# Nanobody substitutions against ribosome-binding factor A

The target was ribosome-binding factor A from Oscillospiraceae.

Target sequence: MASTKIERLNEDIKRELISIVSQMKDPRLDCFLTIMRVETAPDLTNAKVHISVLEGDQACEDAIKALKKGQGFIRGELSKRLHIKRSPEFTFVKDEGAAYAQKINEILRNINKNDN

Starting nanobody, numbered sequentially along the chain: QVQLQESGGGLVQPGGSLRLSCAASGLTFSDASTGWFRQAPGKEREFVAMIYWSGGRIDYADSVKGRFTISRDNGKNTVYLQMDSLKPEDTAVYYCAARYIVPRGGGETYIEYSWGQGTQVTVSS

Folding the sequences together gives this model.
């Protein structure tokens, strides 16, 4: 029950962040940015946001700086949209999920011998 | 619905030139960030060049600076990539890409990305 509620919150945050970022004017956010996943702490005080920027690592670092600078705006908008008193404090990080997904797929291939 | 159509790919010898074109329907390129990515066999898609909507900024990957030139013709709603001094390492499928903002209702917006089907560029002696 609690994990399902956190999972739903993560998806709600991800969806709203995509929209909020589209409204931010910082030119470092004008890039092929994807929010890969959101991981909210069980006590709801903090959330890690994994981003990927297709232009490359430097563009991703610049986008992270822009998101960090805009955290007050992001949290304020999120609170209004989700009707919560306090948004978690966000930590924006480069997504390492391609390597992680590759590792998981490799484990599954070894078990199933089926690579779809 | 947005559709991007690349053309101009082909086989060329090292040191040669090609000009890629990308035409759009359902999207006005002057309202978008548009440009090119490429993907060689067995490798991840990589950035080549972009004309960004924000301030008209133009950016290139380090590997193509000085050899490739991106441009846009707003009258034809077309983005071009002039590729000069081509090297075997430039062999890849080249994809036109666009980033644009769409309304979501209620005064909200979201970002969409569109990709073309790709055009093959092969640089071989």
């Amino acid at each position: 029950m609690a994990s399902t509620k956190i999972e739903r919150l993560n998806e709600d945050i991800k969806r709203e962040l995509i929209s909020i970022v589209s409204q931010m004017k910082d030119p470092r956010l004008d890039c092929f940015l994807t929010i890969m996943r959101v991981e909210t702490a069980p006590d709801l005080t903090n959330a890690k946001v994994h981003i990927s920027v297709l232009e490359g690592d430097q563009a991703c670092e610049d986008a992270i700086k822009a998101l960090k600078k805009g955290q007050g705006f992001i949290r304020g908008e999120l609170s209004k949209r989700l009707h919560i008193k306090r948004s978690p404090e966000f930590t924006f990080v480069k997504d390492e999920g391609a390597a992680y997904a590759q590792k998981i797929n490799e484990i599954l291939r070894n078990i199933n011998k089926n690579d779809n | 619905q947005v559709q991007l159509q690349e053309s101009g790919g082909g086989l060329v010898q090292p040191g040669g030139s090609l000009r890629l074109s990308c035409a759009a329907s359902g999207l006005t390129f002057s309202d978008a960030s548009t440009g090119w990515f490429r993907q060689a066999p067995g490798k991840e898609r990589e950035f080549v060049a972009m004309i960004y909507w924000s301030g008209g900024r133009i950016d290139y990957a380090d590997s193509v600076k000085g050899r490739f030139t991106i441009s846009r013709d707003n009258g034809k709603n077309t983005v071009y990539l002039q590729m000069d001094s081509l090297k075997p390492e430039d062999t890849a499928v080249y994809y036109c890409a666009a980033r644009y903002i769409v309304p979501r209702g209620g005064g909200e917006t979201y970002i969409e990305y569109s990709w073309g089907q790709g055009t093959q560029v092969t640089v071989s002696s």

All structures and outcomes here were computed predictions, with no experimental check.

## T109P and Y113H

In the nanobody's CDR3, Thr109 hydrogen-bonded to the target's helical Ser19 and Ser22, while Tyr113 lay against target Phe32 and bonded to the backbone of Cys31 and Leu33. Predicted binding was far weaker than for the starting design, which remained the reference. The candidate had no reliable pose. Proline lacks both a backbone NH and a hydroxyl, and histidine is shorter than tyrosine, so either could have broken hydrogen bonds.

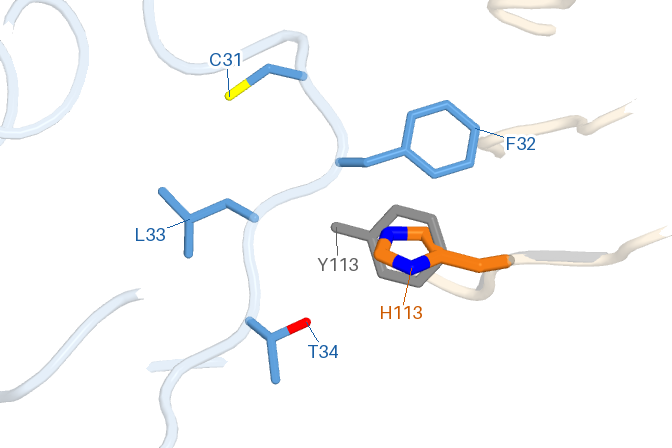
Y113H overlaid on the earlier pose near target Cys31, Phe32, Leu33 and Thr34, with the old side chain gray, the new one orange and target residues blue. The close-ups each come from a single predicted structure, whose polar contacts are dashed; a bond that most other predictions lack is treated as absent in the text.

## W53F and P103R

Trp53 in CDR2 bonded through its backbone to target Asp30, and Pro103 in CDR3 had no consistent partner. The pair was expected to enhance affinity, and this candidate became the reference. Phe53 kept the backbone bond, which needs no indole ring, and Arg103 made no lasting contact. These contacts did not explain the gain.

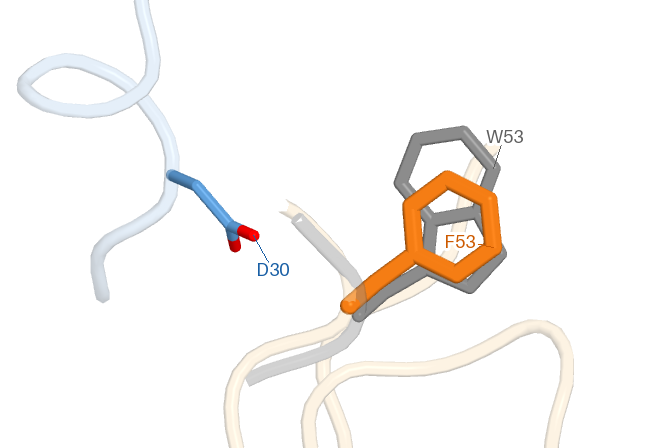
W53F beside target Asp30.

## S54E and I101V

Ser54 in CDR2 sat against target Pro27 and Asp30, bonding to the latter through both backbone and side chain. Ile101 in CDR3 only grazed target Ser22. Predicted affinity fell sharply, and neither substitution was kept. Glu54 hardly reached Asp30, Val101 had no steady partner, and nanobody Tyr52, Arg99 and Thr109 also lost contacts. A likely cause was replacing a small hydrogen-bond donor with a longer acid beside an aspartate.

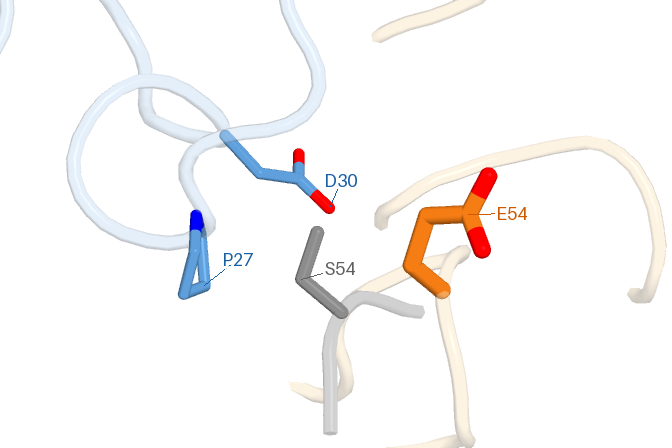
S54E with target Pro27 and Asp30.

## M50W and R57H

Both positions lay in CDR2, where Met50 rested on target Phe32 and Arg57 bonded to the target backbone at Pro27 and Asp30. The substitutions were expected to reduce affinity greatly and were dropped. No dependable pose emerged. Tryptophan may have crowded Phe32, or histidine may have fallen short of the backbone that arginine reached.

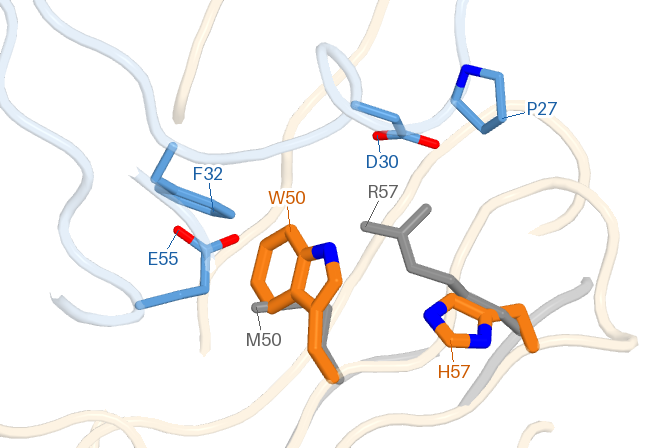
R57H and M50W overlaid on the earlier pose, with target Pro27, Asp30, Phe32 and Glu55.

## Y52H and G107D

Tyr52 in CDR2 packed against target Asp30 and Glu55 and hydrogen-bonded to Glu55. Gly107 in CDR3 brushed target Gln23. This candidate's predicted binding was much weaker, so the reference stood. Its placement on the target was uncertain. Histidine perhaps could not span the distance to Glu55, although replacing a flexible glycine could also have strained CDR3.

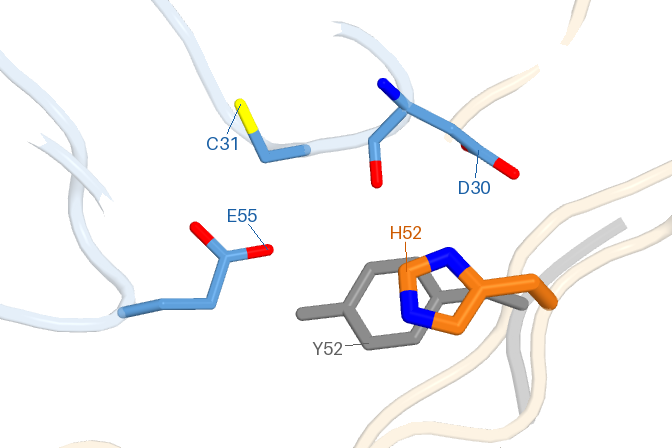
Y52H near target Asp30, Cys31 and Glu55.

## A98S and Y110H

In CDR3, Ala98 made marginal contact with target Phe32, and Tyr110 leaned on target Ser19. A large drop in predicted affinity ruled the pair out. Ser98 still skimmed Phe32, but His110 had no stable contact. Nanobody Tyr52 also lost Glu55, and Ser54 lost Pro27. The smaller ring may have supported CDR3 less well against the helix, though a cost from Ser98 could not be excluded.

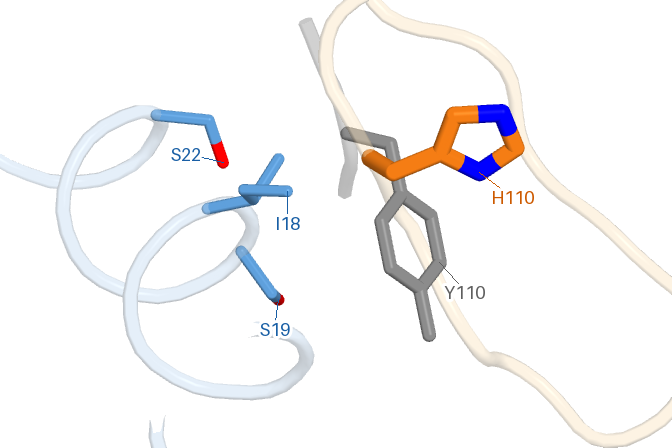
Y110H facing target Ile18, Ser19 and Ser22.

## A98S and I111H

Here the substitution at Ala98, on the edge of target Phe32, accompanied one at CDR3's Ile111, which packed against target Val21 and Ser22. Binding was again predicted to be far weaker, and the reference was unchanged. Ser98 stayed at the margin, while His111 gained hydrogen bonds to the Ser22 backbone but lost Val21. The pose shifted, costing CDR2 contacts with Pro27, Asp30 and Glu55. A polar ring probably suited this site less than an aliphatic side chain, but Ser98, shared with the previous candidate, was also suspect.

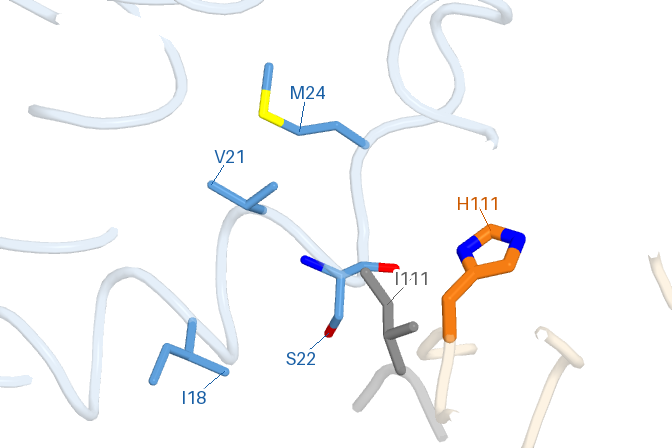
I111H among target Ile18, Val21, Ser22 and Met24.

## S33G and Y110G

Ser33 in CDR1 hydrogen-bonded to target Asp30, and Tyr110 covered target Ser19. The double glycine candidate was expected to bind much more weakly and was set aside. It could not be placed with confidence. Removing both side chains took away a hydroxyl and a packing surface, and may have loosened both loops.

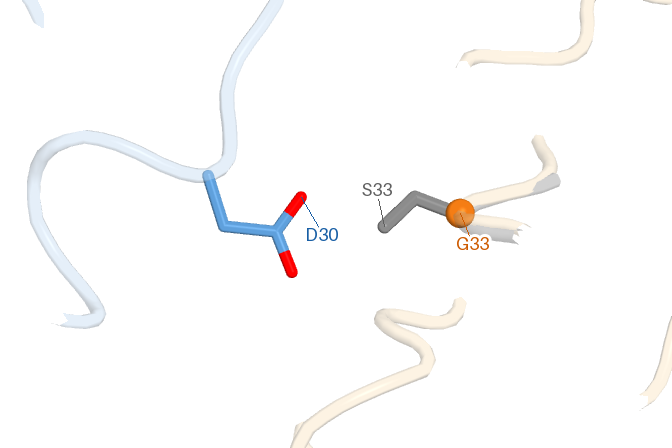
S33G overlaid on the earlier pose beside target Asp30.

## F29L and Y113H

The nanobody's Phe29, in CDR1, had no regular target contact. Tyr113 packed on target Phe32 and bonded to the backbone of Cys31 and Leu33. Predicted binding was stronger, and both substitutions entered the reference. Nanobody Leu29 likewise had no partner, while His113 kept the Phe32 packing without the backbone bonds. Those bonds therefore seemed dispensable, pointing to Pro109 as the likelier problem in the first candidate. The source of the gain was not evident from the contacts.

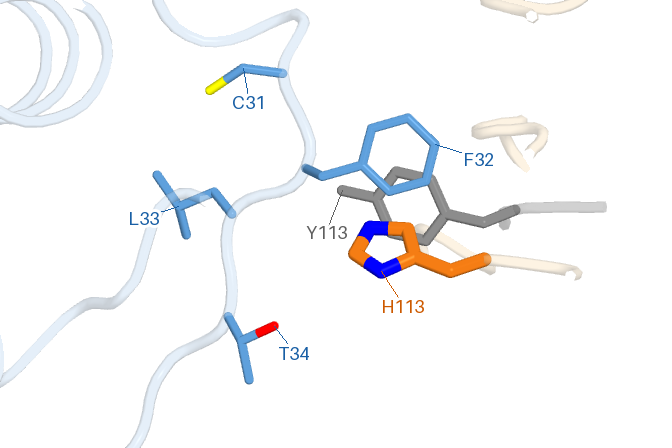
Y113H with target Cys31, Phe32, Leu33 and Thr34.

## S33T and G107T

Threonine replaced both Ser33, which bonded to target Asp30, and Gly107, which lightly touched target Gln23. The pair was expected to reduce affinity substantially and was not retained. Each threonine kept its predecessor's contact, yet the pose moved, separating nanobody Tyr52 from Glu55 and breaking the Phe53 backbone bond to Asp30. Branched side chains may have been too bulky at one or both sites.

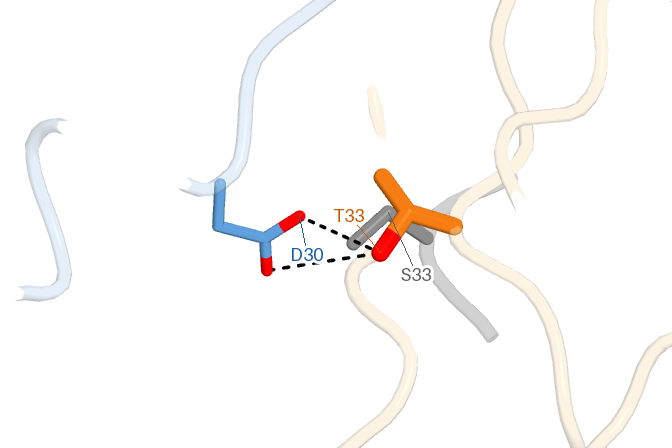
S33T next to target Asp30.

## S54P and R99Q

Ser54 engaged target Pro27 and Asp30. Arg99 in CDR3 formed a salt bridge with Asp30, bonded to the backbone of target Leu29 and Cys31, and packed along Asp30, Cys31 and Phe32. Predicted binding weakened drastically, leaving the reference in place. No convincing pose was found. Proline cannot donate hydrogen bonds and glutamine has no charge, so the pair probably undid much of the network around Asp30.

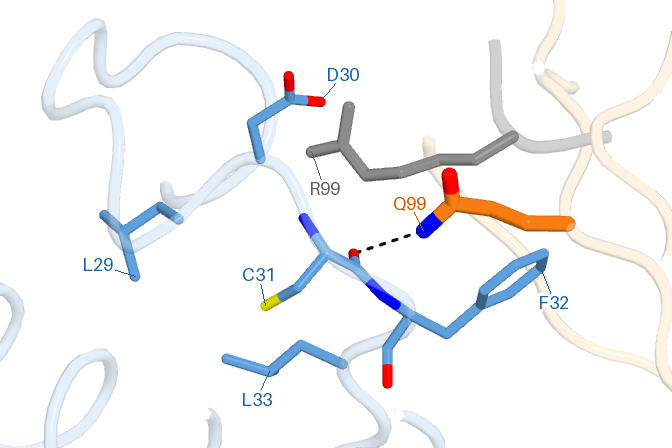
R99Q with target Leu29, Asp30, Cys31, Phe32 and Leu33.

## V102A and E108Y

In CDR3, Val102 had no persistent contact, and Glu108 lay close to the similarly charged target Glu16. These substitutions were expected to enhance affinity and were carried forward. Ala102 also lacked a partner, whereas Tyr108 packed against target Arg81. Nanobody Arg104 gained a salt bridge with Glu16, though it also approached the positive Arg15 and Arg81. Relieving the repulsion between glutamates plausibly helped, but the effect of Ala102 was not separated.

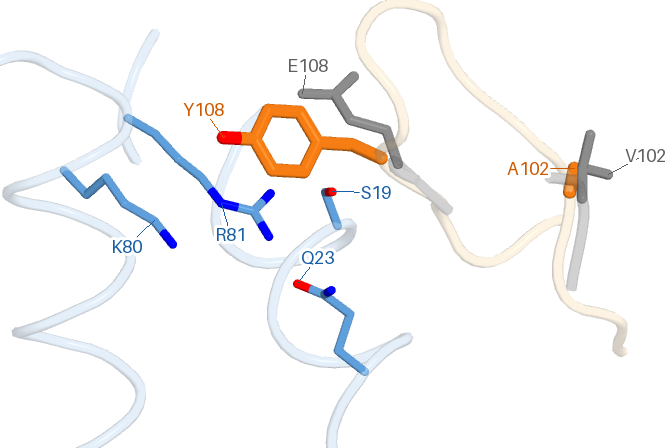
E108Y and V102A, with target Ser19, Gln23, Lys80 and Arg81.

## Y52F and A98V

Tyr52 touched target Asp30 and bonded to Glu55, while Ala98 just reached target Phe32. The candidate's predicted binding was weaker, and it was not adopted. Phe52 kept Asp30 but lost Glu55, and Val98 remained peripheral. Nanobody Tyr108 gained contacts with Glu16 and Ser19, but Phe53 and Ser54 lost their backbone bonds to Asp30, and Ser54 left Pro27. The tyrosine hydroxyl, absent from histidine too, may have helped hold CDR2 in position, although Val98 could have contributed to the loss.

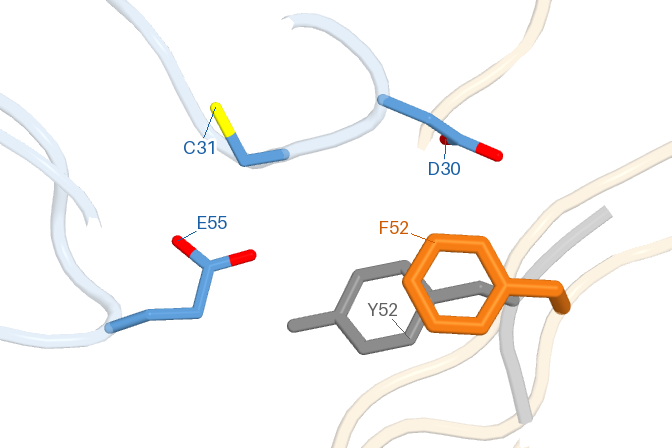
Y52F near target Asp30, Cys31 and Glu55.

## S33K and I111E

Ser33 bonded to target Asp30, and Ile111 by now nestled against target Ile18, Val21 and Ser22. Affinity was predicted to fall steeply, so the reference was kept. The pose was unreliable. Glutamate brought a charge to a largely hydrophobic patch, and lysine, despite complementing Asp30 in charge, may have been too long for serine's place.

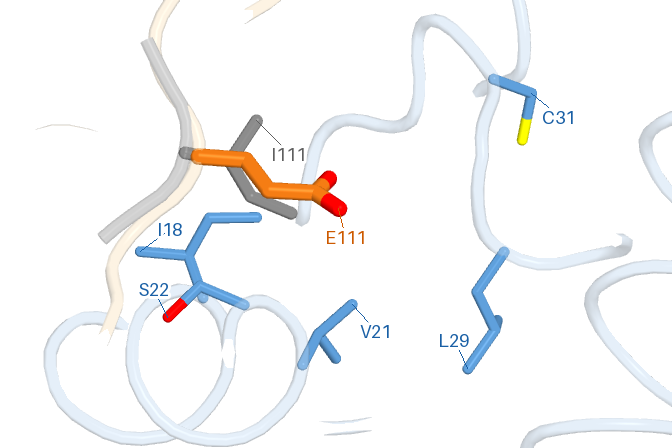
I111E overlaid on the earlier pose, with target Ile18, Val21, Ser22, Leu29 and Cys31.

## F53E and S54D

Phe53 and Ser54 both hydrogen-bonded to target Asp30, and Ser54 also met Pro27. With acids at both positions, predicted binding was far weaker and the candidate was discarded. It had no well-defined pose. Repulsion from Asp30 was a likely reason, consistent with the earlier Glu54 result.

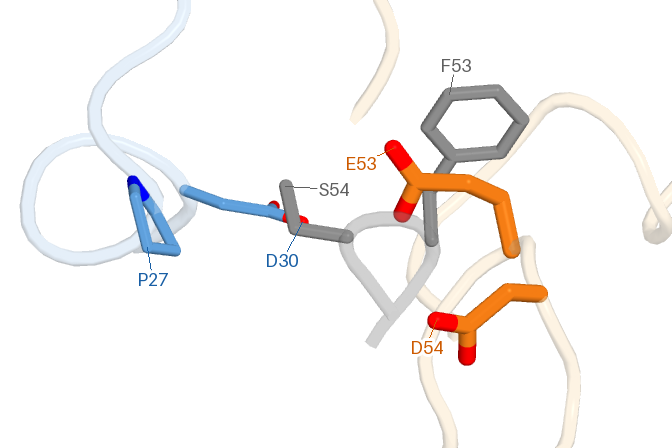
S54D and F53E overlaid on the earlier pose beside target Pro27 and Asp30.

## The final design and the target's preferences

The best design carried F29L, W53F, V102A, P103R, E108Y and Y113H. Its interface was modelled with confidence, and its predicted binding was far stronger than that of the starting nanobody.

Final sequence: QVQLQESGGGLVQPGGSLRLSCAASGLTLSDASTGWFRQAPGKEREFVAMIYFSGGRIDYADSVKGRFTISRDNGKNTVYLQMDSLKPEDTAVYYCAARYIARRGGGYTYIEHSWGQGTQVTVSS

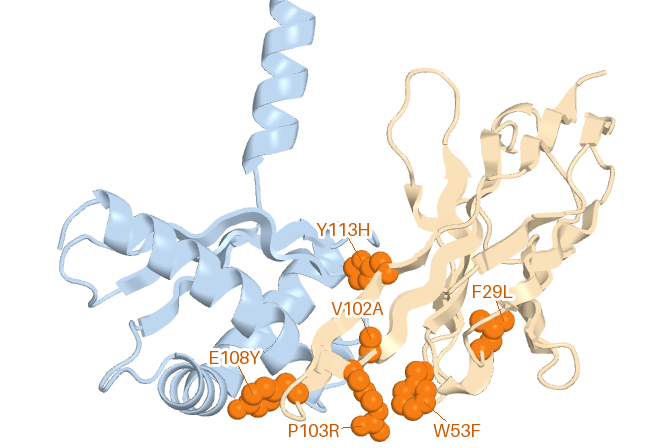
The final complex, with the target pale blue, the nanobody pale orange and side chains that differ from the start as orange spheres.

Substitutions were always tested in pairs, so preferences at single positions were inferred. Around the target's Asp30 loop, the predictions favored small hydroxyl side chains at nanobody Ser33 and Ser54, long positive ones at Arg57 and Arg99, and Tyr52 reaching across to Glu55. Position 53 bonded through its backbone and accepted phenylalanine. Target Phe32 was enclosed by the largely nonpolar Met50, Ala97, Phe37 and Trp115, together with a ring at 113, where histidine sufficed.

Along the target helix from Glu16 to Ser22, the predictions favored Thr109 for hydrogen bonding, a large ring at Tyr110 and an aliphatic Ile111. They also favored the neutral Tyr108 against target Arg81, with nanobody Arg104 pairing with Glu16.

The predictions argued against acids near target Asp30 or Glu16, polar or charged residues at nanobody position 111, prolines in place of hydrogen-bonding residues, and added bulk at 33, 50 or 107. New contacts along the helix did not make up for a weakened CDR2 hold on Asp30 and Glu55.